# Nanobody design against a bacterial antibiotic biosynthesis monooxygenase

Target, a bacterial antibiotic biosynthesis monooxygenase: MFARVLCGKVKPGMWDDYERYYNEKVVPPTQKMKGFQERRLLRSLDNPDEGISISVWKTREDLENYVRSIERQGIVLEGEKLFAGEYSVRDFEIKISTVHIGLF

Starting nanobody, numbered sequentially along the chain: QVQLVESGGGLVQAGGSLRLSCAVSGRGFSILDFGWFRQAPGKEREFVAGIAGKSGRTYVADSAKGRFTISRDNAKNSVYLQMDSLKPEDTALYYCAANYNLTPGQILRDKLYDYWGQGTQVTVSS

A model of the two together, with the target as the first chain:
Amino acid sequence: MFARVLCGKVKPGMWDDYERYYNEKVVPPTQKMKGFQERRLLRSLDNPDEGISISVWKTREDLENYVRSIERQGIVLEGEKLFAGEYSVRDFEIKISTVHIGLF
Amino acid sequence: QVQLVESGGGLVQAGGSLRLSCAVSGRGFSILDFGWFRQAPGKEREFVAGIAGKSGRTYVADSAKGRFTISRDNAKNSVYLQMDSLKPEDTALYYCAANYNLTPGQILRDKLYDYWGQGTQVTVSS
């Protein structure tokens, strides 16, 4: 499985707007895409304006098809307004993945 | 939604210089990643140089290092390829291409670019 990791700072005071945008505009178009597995939005505990967006894809080809998708282009253009500056995008192969086997 | 038009190609003697321009229309110029690719007759298309959208970081193929420089002008919505010390081996059709949020490794890969110009011919004579 393969992950795309976006890391950046949200404009001061705009985290709630970013979270709303993410939930309304980022999540829905990716949920039905081929190979989509999961998505997480993380807020830094050390710097509360910093965030990480993680999307997980079954294959490298599925991730690359997302890179080329018209849906992602709309997401990028709308999201840009909420960042305080430069952000990074990096892709990774997931080598180890596990889940917690929870007891009640 | 993004359109790219190359210009500045032509015939030049070996050792000469050319500046290619890529005029960009549509939304999001300042956050687009750009690549210059070239294709000689009978060869596969190859990466020449790229520039990342927000960071402005540049990437140059080994065959062009020290000779070619990629730049952009946000005020003119244009990307440039300055080509110096041209060699006959640089003869090719040169394409400008664009997409959003490519990783450093993806900037090299023509298959990940959604927007392409028509190309401009560069011919280097001995």

All structures and binding effects described here are computed predictions, not experimental results.

## CDR3 and the target's helical face

Trial 1 makes the nanobody changes Y100R, Q106E and Y115M, and is predicted to bind far worse than the starting design. The model cannot place this variant reliably. In the start, Y100 lies against target Q73, V76 and L77, Q106 hydrogen bonds to target R4 and D91, and Y115 bonds to target Q73. A charge beside that largely hydrophobic patch could be costly, as could an acid beside target D91.

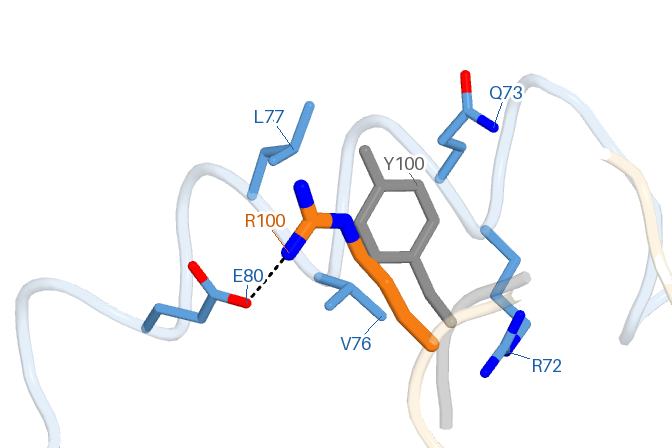
Y100R near target R72, Q73, V76 and L77, with the old side chain gray, the new one orange and target residues blue. Throughout, dashed lines are the polar contacts of just the one model drawn; the text goes by what most predictions agree on, which may be fewer bonds.

Trial 2 combines Y100A, T103Y, R109H and D114V, and the predicted effect is negative. A100 keeps its backbone hydrogen bond to target R72 but loses the tyrosine's packing. Y103 gives up target V89 and R90, H109 loses the salt bridge to target E64, and V114 cannot hydrogen bond to target Q73. Any of these losses could contribute, and the start remains the working design.

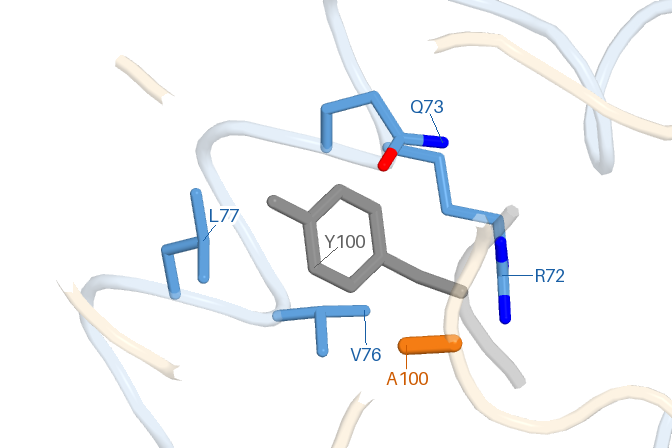
Y100A beside target R72, Q73, V76 and L77.

Trial 3, with K54R, N101L and D114R, is expected to enhance affinity. In CDR2, R54 preserves the lysine's salt bridge to target E80. L101 gives up a hydrogen bond to target Y87 but still sits among target V76, Y87 and V89, nonpolar surroundings that should suit leucine. R114 bonds to the backbone of target R68 and reaches I70. The credit cannot be divided, and all three changes enter the working design.

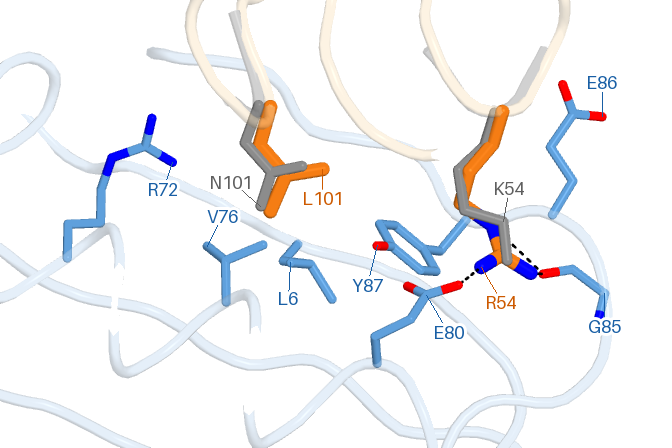
N101L and K54R with target L6, V76, E80, G85 and Y87.

Trial 4 is N99T alone, which is inferior to the new working design by the score. The binder's N99 hydrogen bonds to both target Q73 and the backbone of target V67, whereas threonine keeps only the Q73 bond. The shorter, branched side chain probably cannot span both partners.

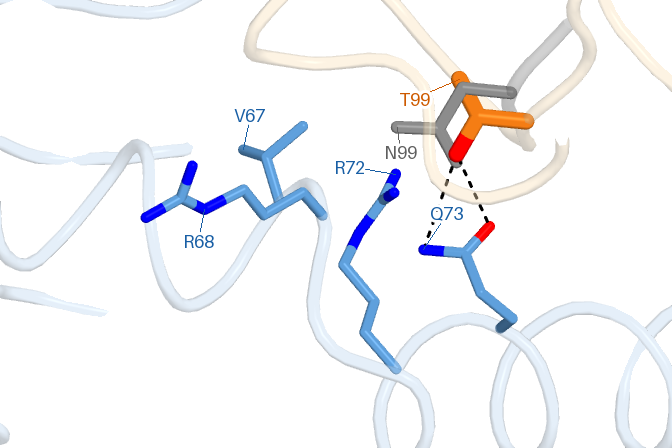
N99T among target V67, R68, R72 and Q73.

## The patch around target V76 and Y87

Trial 5 brings R54F, Y100T, K111R and L112K, for a strongly negative predicted effect. No dependable bound structure emerges, so only the old contacts offer clues. Phenylalanine cannot reproduce R54's salt bridge to target E80, and lysine puts a charge where L112 meets target V67. Threonine shrinks the side chain facing target V76 and L77, while K111R retains the charge that pairs with target E61 and E64.

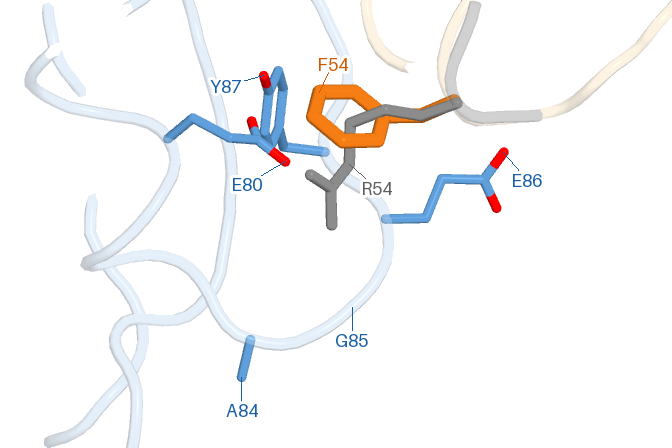
R54F, laid onto the earlier design's pose, near target E80, G85 and Y87.

In trial 6, Y100V is predicted to bind better. Valine keeps the backbone bond to target R72 and the packing with Q73 and V76, while exchanging contact with target L77 for contact with R72. In CDR1, the binder's I31 now reaches target V76 and L77, and its R27 gains a backbone hydrogen bond to target Q73. A compact hydrophobic side chain may leave CDR1 room to settle against the helix. Y100V joins the working design.

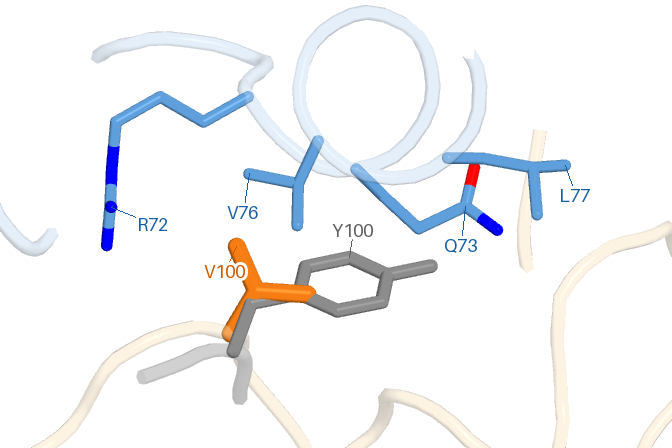
Y100V against target R72, Q73, V76 and L77.

Trial 7 introduces I31Q, L102I and R114G, which together are expected to reduce affinity sharply. The polar Q31 loses target V76, and I102 makes no lasting contact where leucine only grazed the target. G114 forfeits the arginine's hydrogen bonds to the backbone of target R68 and S69, along with its packing against I70. Glycine may also loosen the loop.

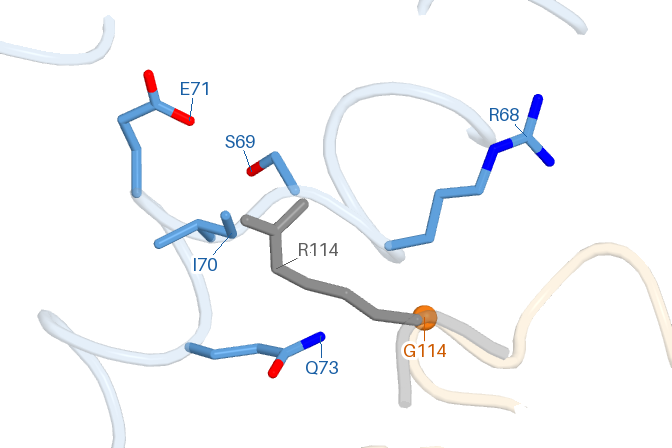
R114G beside target R68, S69, I70 and Q73.

With R54M, L101V and R114E, trial 8 is far inferior by the score. Its binding mode is too uncertain to read. Methionine removes the charge facing target E80, valine shortens the side chain that reaches target L6, V76 and Y87, and glutamate cannot donate arginine's hydrogen bonds to the target backbone.

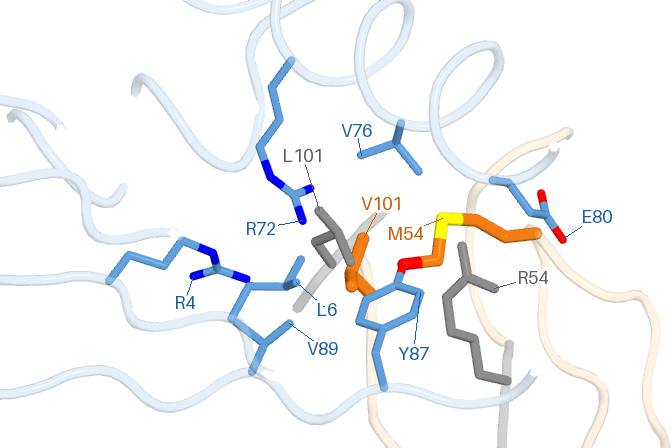
L101V and R54M near target L6, V76, E80 and Y87.

Trial 9 makes the single change L101A and is predicted to bind much worse. Alanine keeps the backbone bond to target R4 and adds one to R72, but loses target L6 and V76, leaving only Y87 to rest against. The likely lesson is that this pocket needs filling, and an extra backbone bond does not compensate.

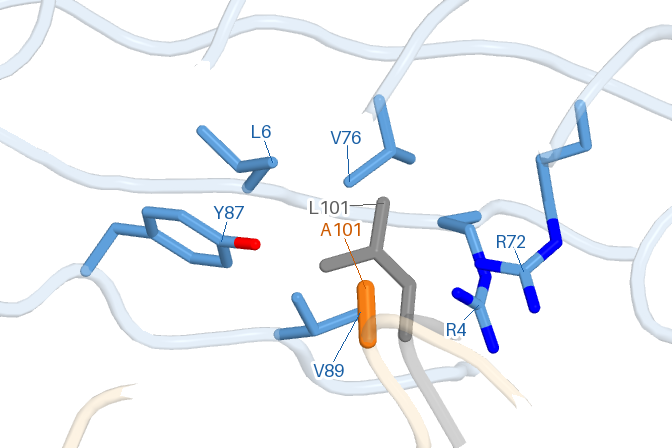
L101A among target R4, L6, R72, V76 and Y87.

## CDR3 along target E64 to Q73, and the neighboring loops

For N99Y in trial 10, the predicted effect is strongly negative. Tyrosine retains the bond to the backbone of target V67, adds bonds to the backbone of R68 and S69, and makes new packing contacts. Elsewhere, however, the binder's R27 loses target Q73 and its V100 loses packing with target R72. The ring may crowd the loop out of its preferred position, though the contacts alone do not explain so large a drop.

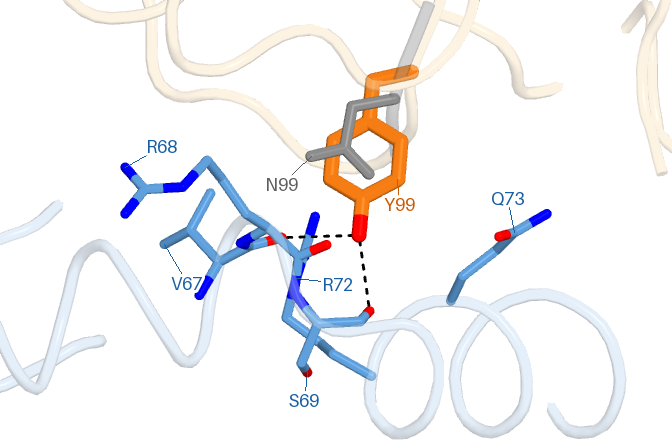
N99Y with target V67, R68, S69, R72 and Q73.

Trial 11 combines L32F, L101H, R109Y and L112V, and is expected to reduce affinity greatly. H101 occupies the leucine's pocket and hydrogen bonds to target Y87, but burying a polar ring there may carry a cost. Y109 loses the salt bridge to target E64. F32 remains at the fringe of the interface, and V112 adds contact with target V67. No single cause can be picked out.

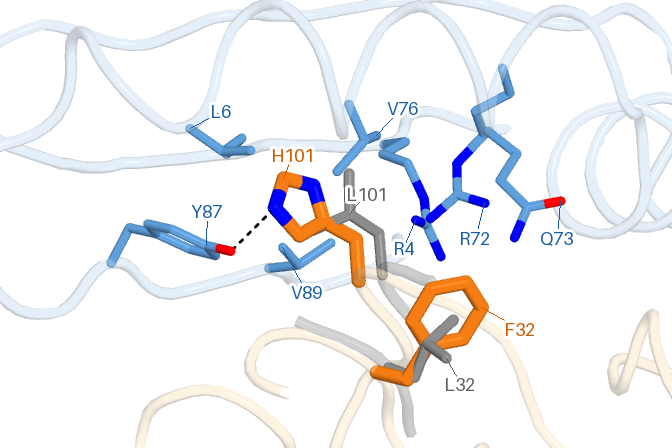
L101H and L32F near target L6, Q73, V76 and Y87.

Trial 12, R114P, is predicted to bind about as well as the working design. Proline surrenders the hydrogen bonds to the backbone of target R68 and S69 and instead nestles against R68, I70 and Q73. The binder's N99 also gains bonds to target R72 and Q73, while CDR1 loses contacts. These shifts appear to cancel, and the working design keeps R114.

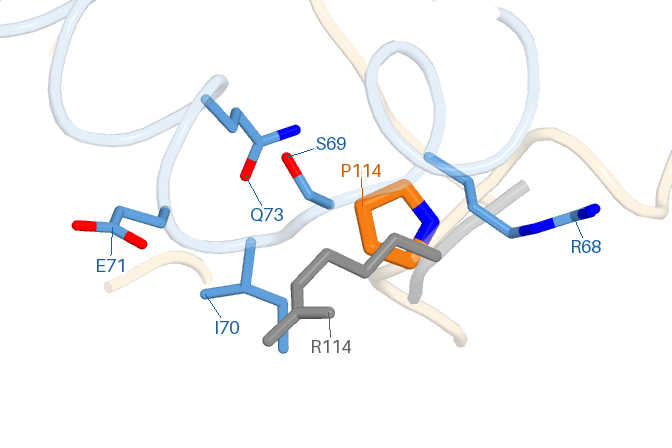
R114P beside target R68, S69, I70 and Q73.

L112F, in trial 13, is inferior by the score. The ring extends the leucine's contact with target E64 to include V67, but the binder's R27 loses target Q73 and L77, and its V100 loses packing with target R72. Similar losses accompany the neutral R114P, so the contacts do not settle the cause.

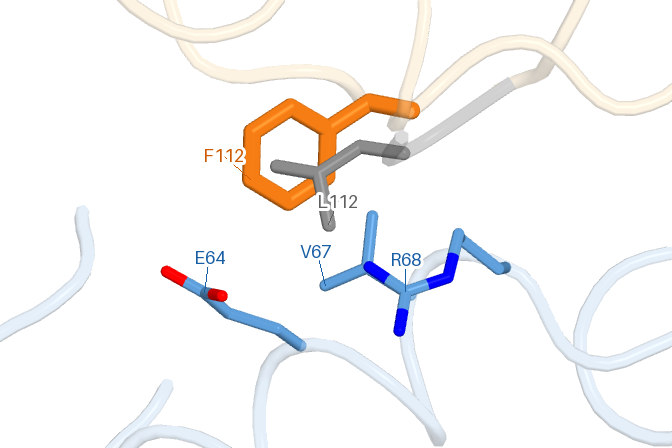
L112F against target E64, V67 and R68.

Trial 14 makes G28H, R54K and N99A, and is predicted to bind far worse. H28 gains packing with target L77, but A99 loses the asparagine's bond to the backbone of target V67. K54 touches target Y87 without a salt bridge to E80. Lysine forms that bridge in the starting design, so its loss here probably depends on the surrounding changes.

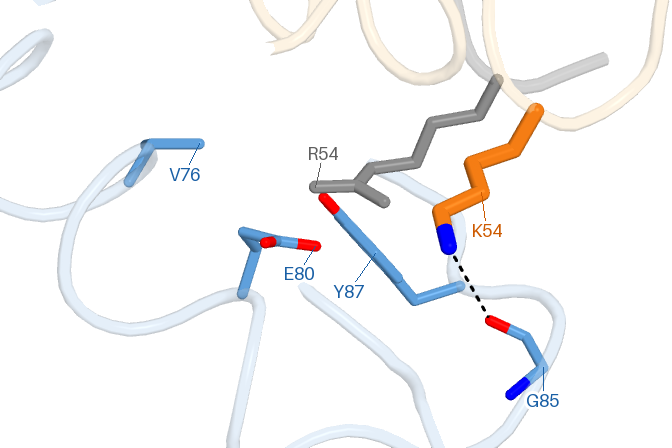
R54K near target E80, G85 and Y87.

The predicted effect of trial 15, with V100Y, L101A and R114L, is negative. Y100 regains target L77 as the binder's I31 loses V76 and L77, consistent with tyrosine keeping CDR1 away from the helix. A101 retains only its backbone bond to target R4, and L114 merely brushes the target. The drop is milder than for L101A alone, a sign that effects do not simply add.

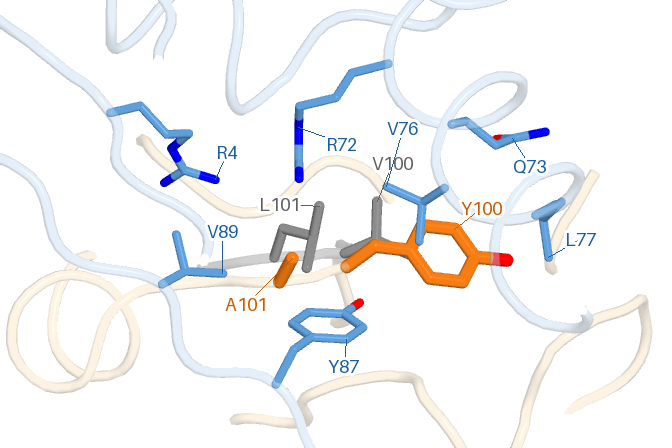
L101A and V100Y with target R4, R72, V76, L77 and Y87.

Trial 16 combines A52S, L112F, R114P and Y115Q, and is superior by the score. F112 covers target E64 and V67, P114 rests against target R68 and I70, and Q115 also meets I70, where tyrosine only skimmed Q73. Like the alanine it replaces, S52 has no stable contact. The binder's A98 and N99 gain hydrogen bonds to target Q73 and R72 respectively, while its R54 trades the E80 salt bridge for a bond to the backbone of target Y87.

Since L112F alone is unfavorable and R114P alone is neutral, the gain may come from their pairing, from the other two changes, or from both. All four are carried into the working design.

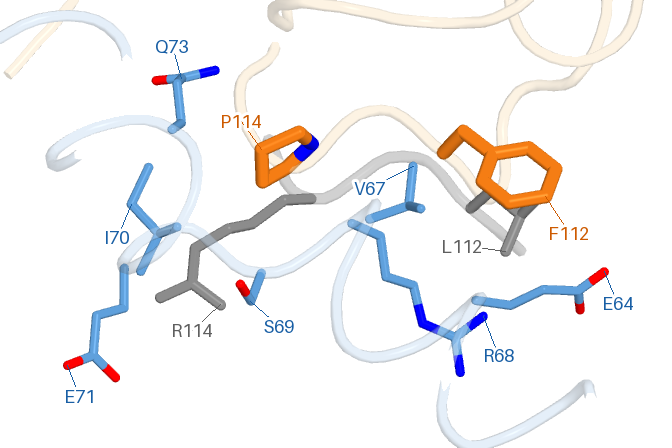
R114P and L112F along target E64, V67, R68 and I70.

Trial 17 applies G28D, N99D, T103R and F112N, and is expected to reduce affinity severely. The model finds no convincing placement. Aspartate cannot donate N99's hydrogen bond to the backbone of target V67, and D28 brings an acid near target E80. R103 and N112 put polar groups where the old side chains meet target V89 and V67.

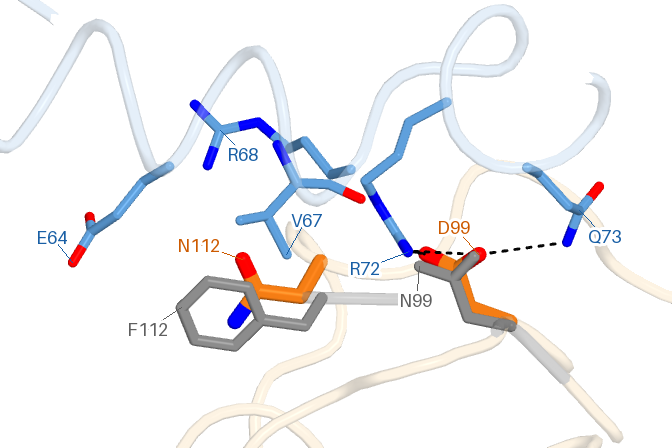
N99D and F112N near target E64, V67, R72 and Q73.

## The interface as a whole

The best design comes from trial 16 and differs from the start by A52S, K54R, Y100V, N101L, L112F, D114P and Y115Q. It is predicted to bind far better than the start, with a confidently modelled interface.

Its sequence: QVQLVESGGGLVQAGGSLRLSCAVSGRGFSILDFGWFRQAPGKEREFVAGISGRSGRTYVADSAKGRFTISRDNAKNSVYLQMDSLKPEDTALYYCAANVLLTPGQILRDKFYPQWGQGTQVTVSS

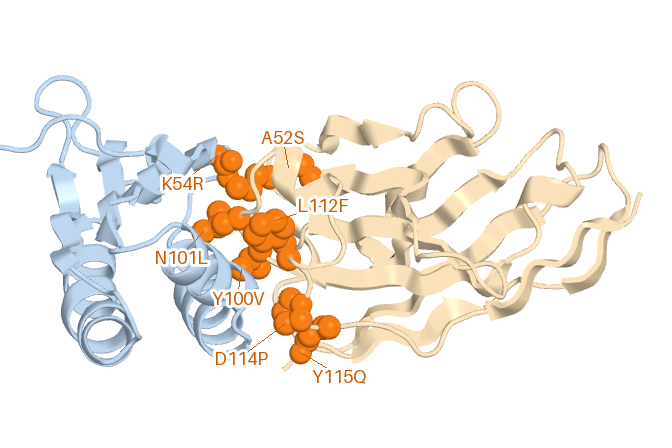
The final complex, with the target pale blue, the binder pale orange and side chains that differ from the start as orange spheres.

The predictions favor a binder centered on CDR3 positions 99 to 101, where single changes give the clearest evidence. Position 99 prefers asparagine, which bonds to target R72, Q73 and the backbone of V67. Position 100 favors compact, hydrophobic valine over tyrosine against target V76 and L77. Position 101 needs a side chain like leucine to fill the pocket formed by target L6, V76 and Y87.

The supporting positions are less firmly established. In the best model, the binder's I31 covers target L77, R54 engages target Y87, T103 meets target V89, Q106 bonds to target R4 and D91, and K111 pairs with target E64. F112, P114 and Q115 lie along target V67 to I70 and are favored as a set with S52, so they are best transferred together.

The predictions argue against shrinking position 101, replacing N99 with a shorter or much bulkier residue, and adding L112F by itself. Combinations that put charged or polar groups on the hydrophobic contacts also fare poorly, though individual blame is uncertain. Above all, they favor side chains that fit alongside their neighbors over those that simply make more contacts.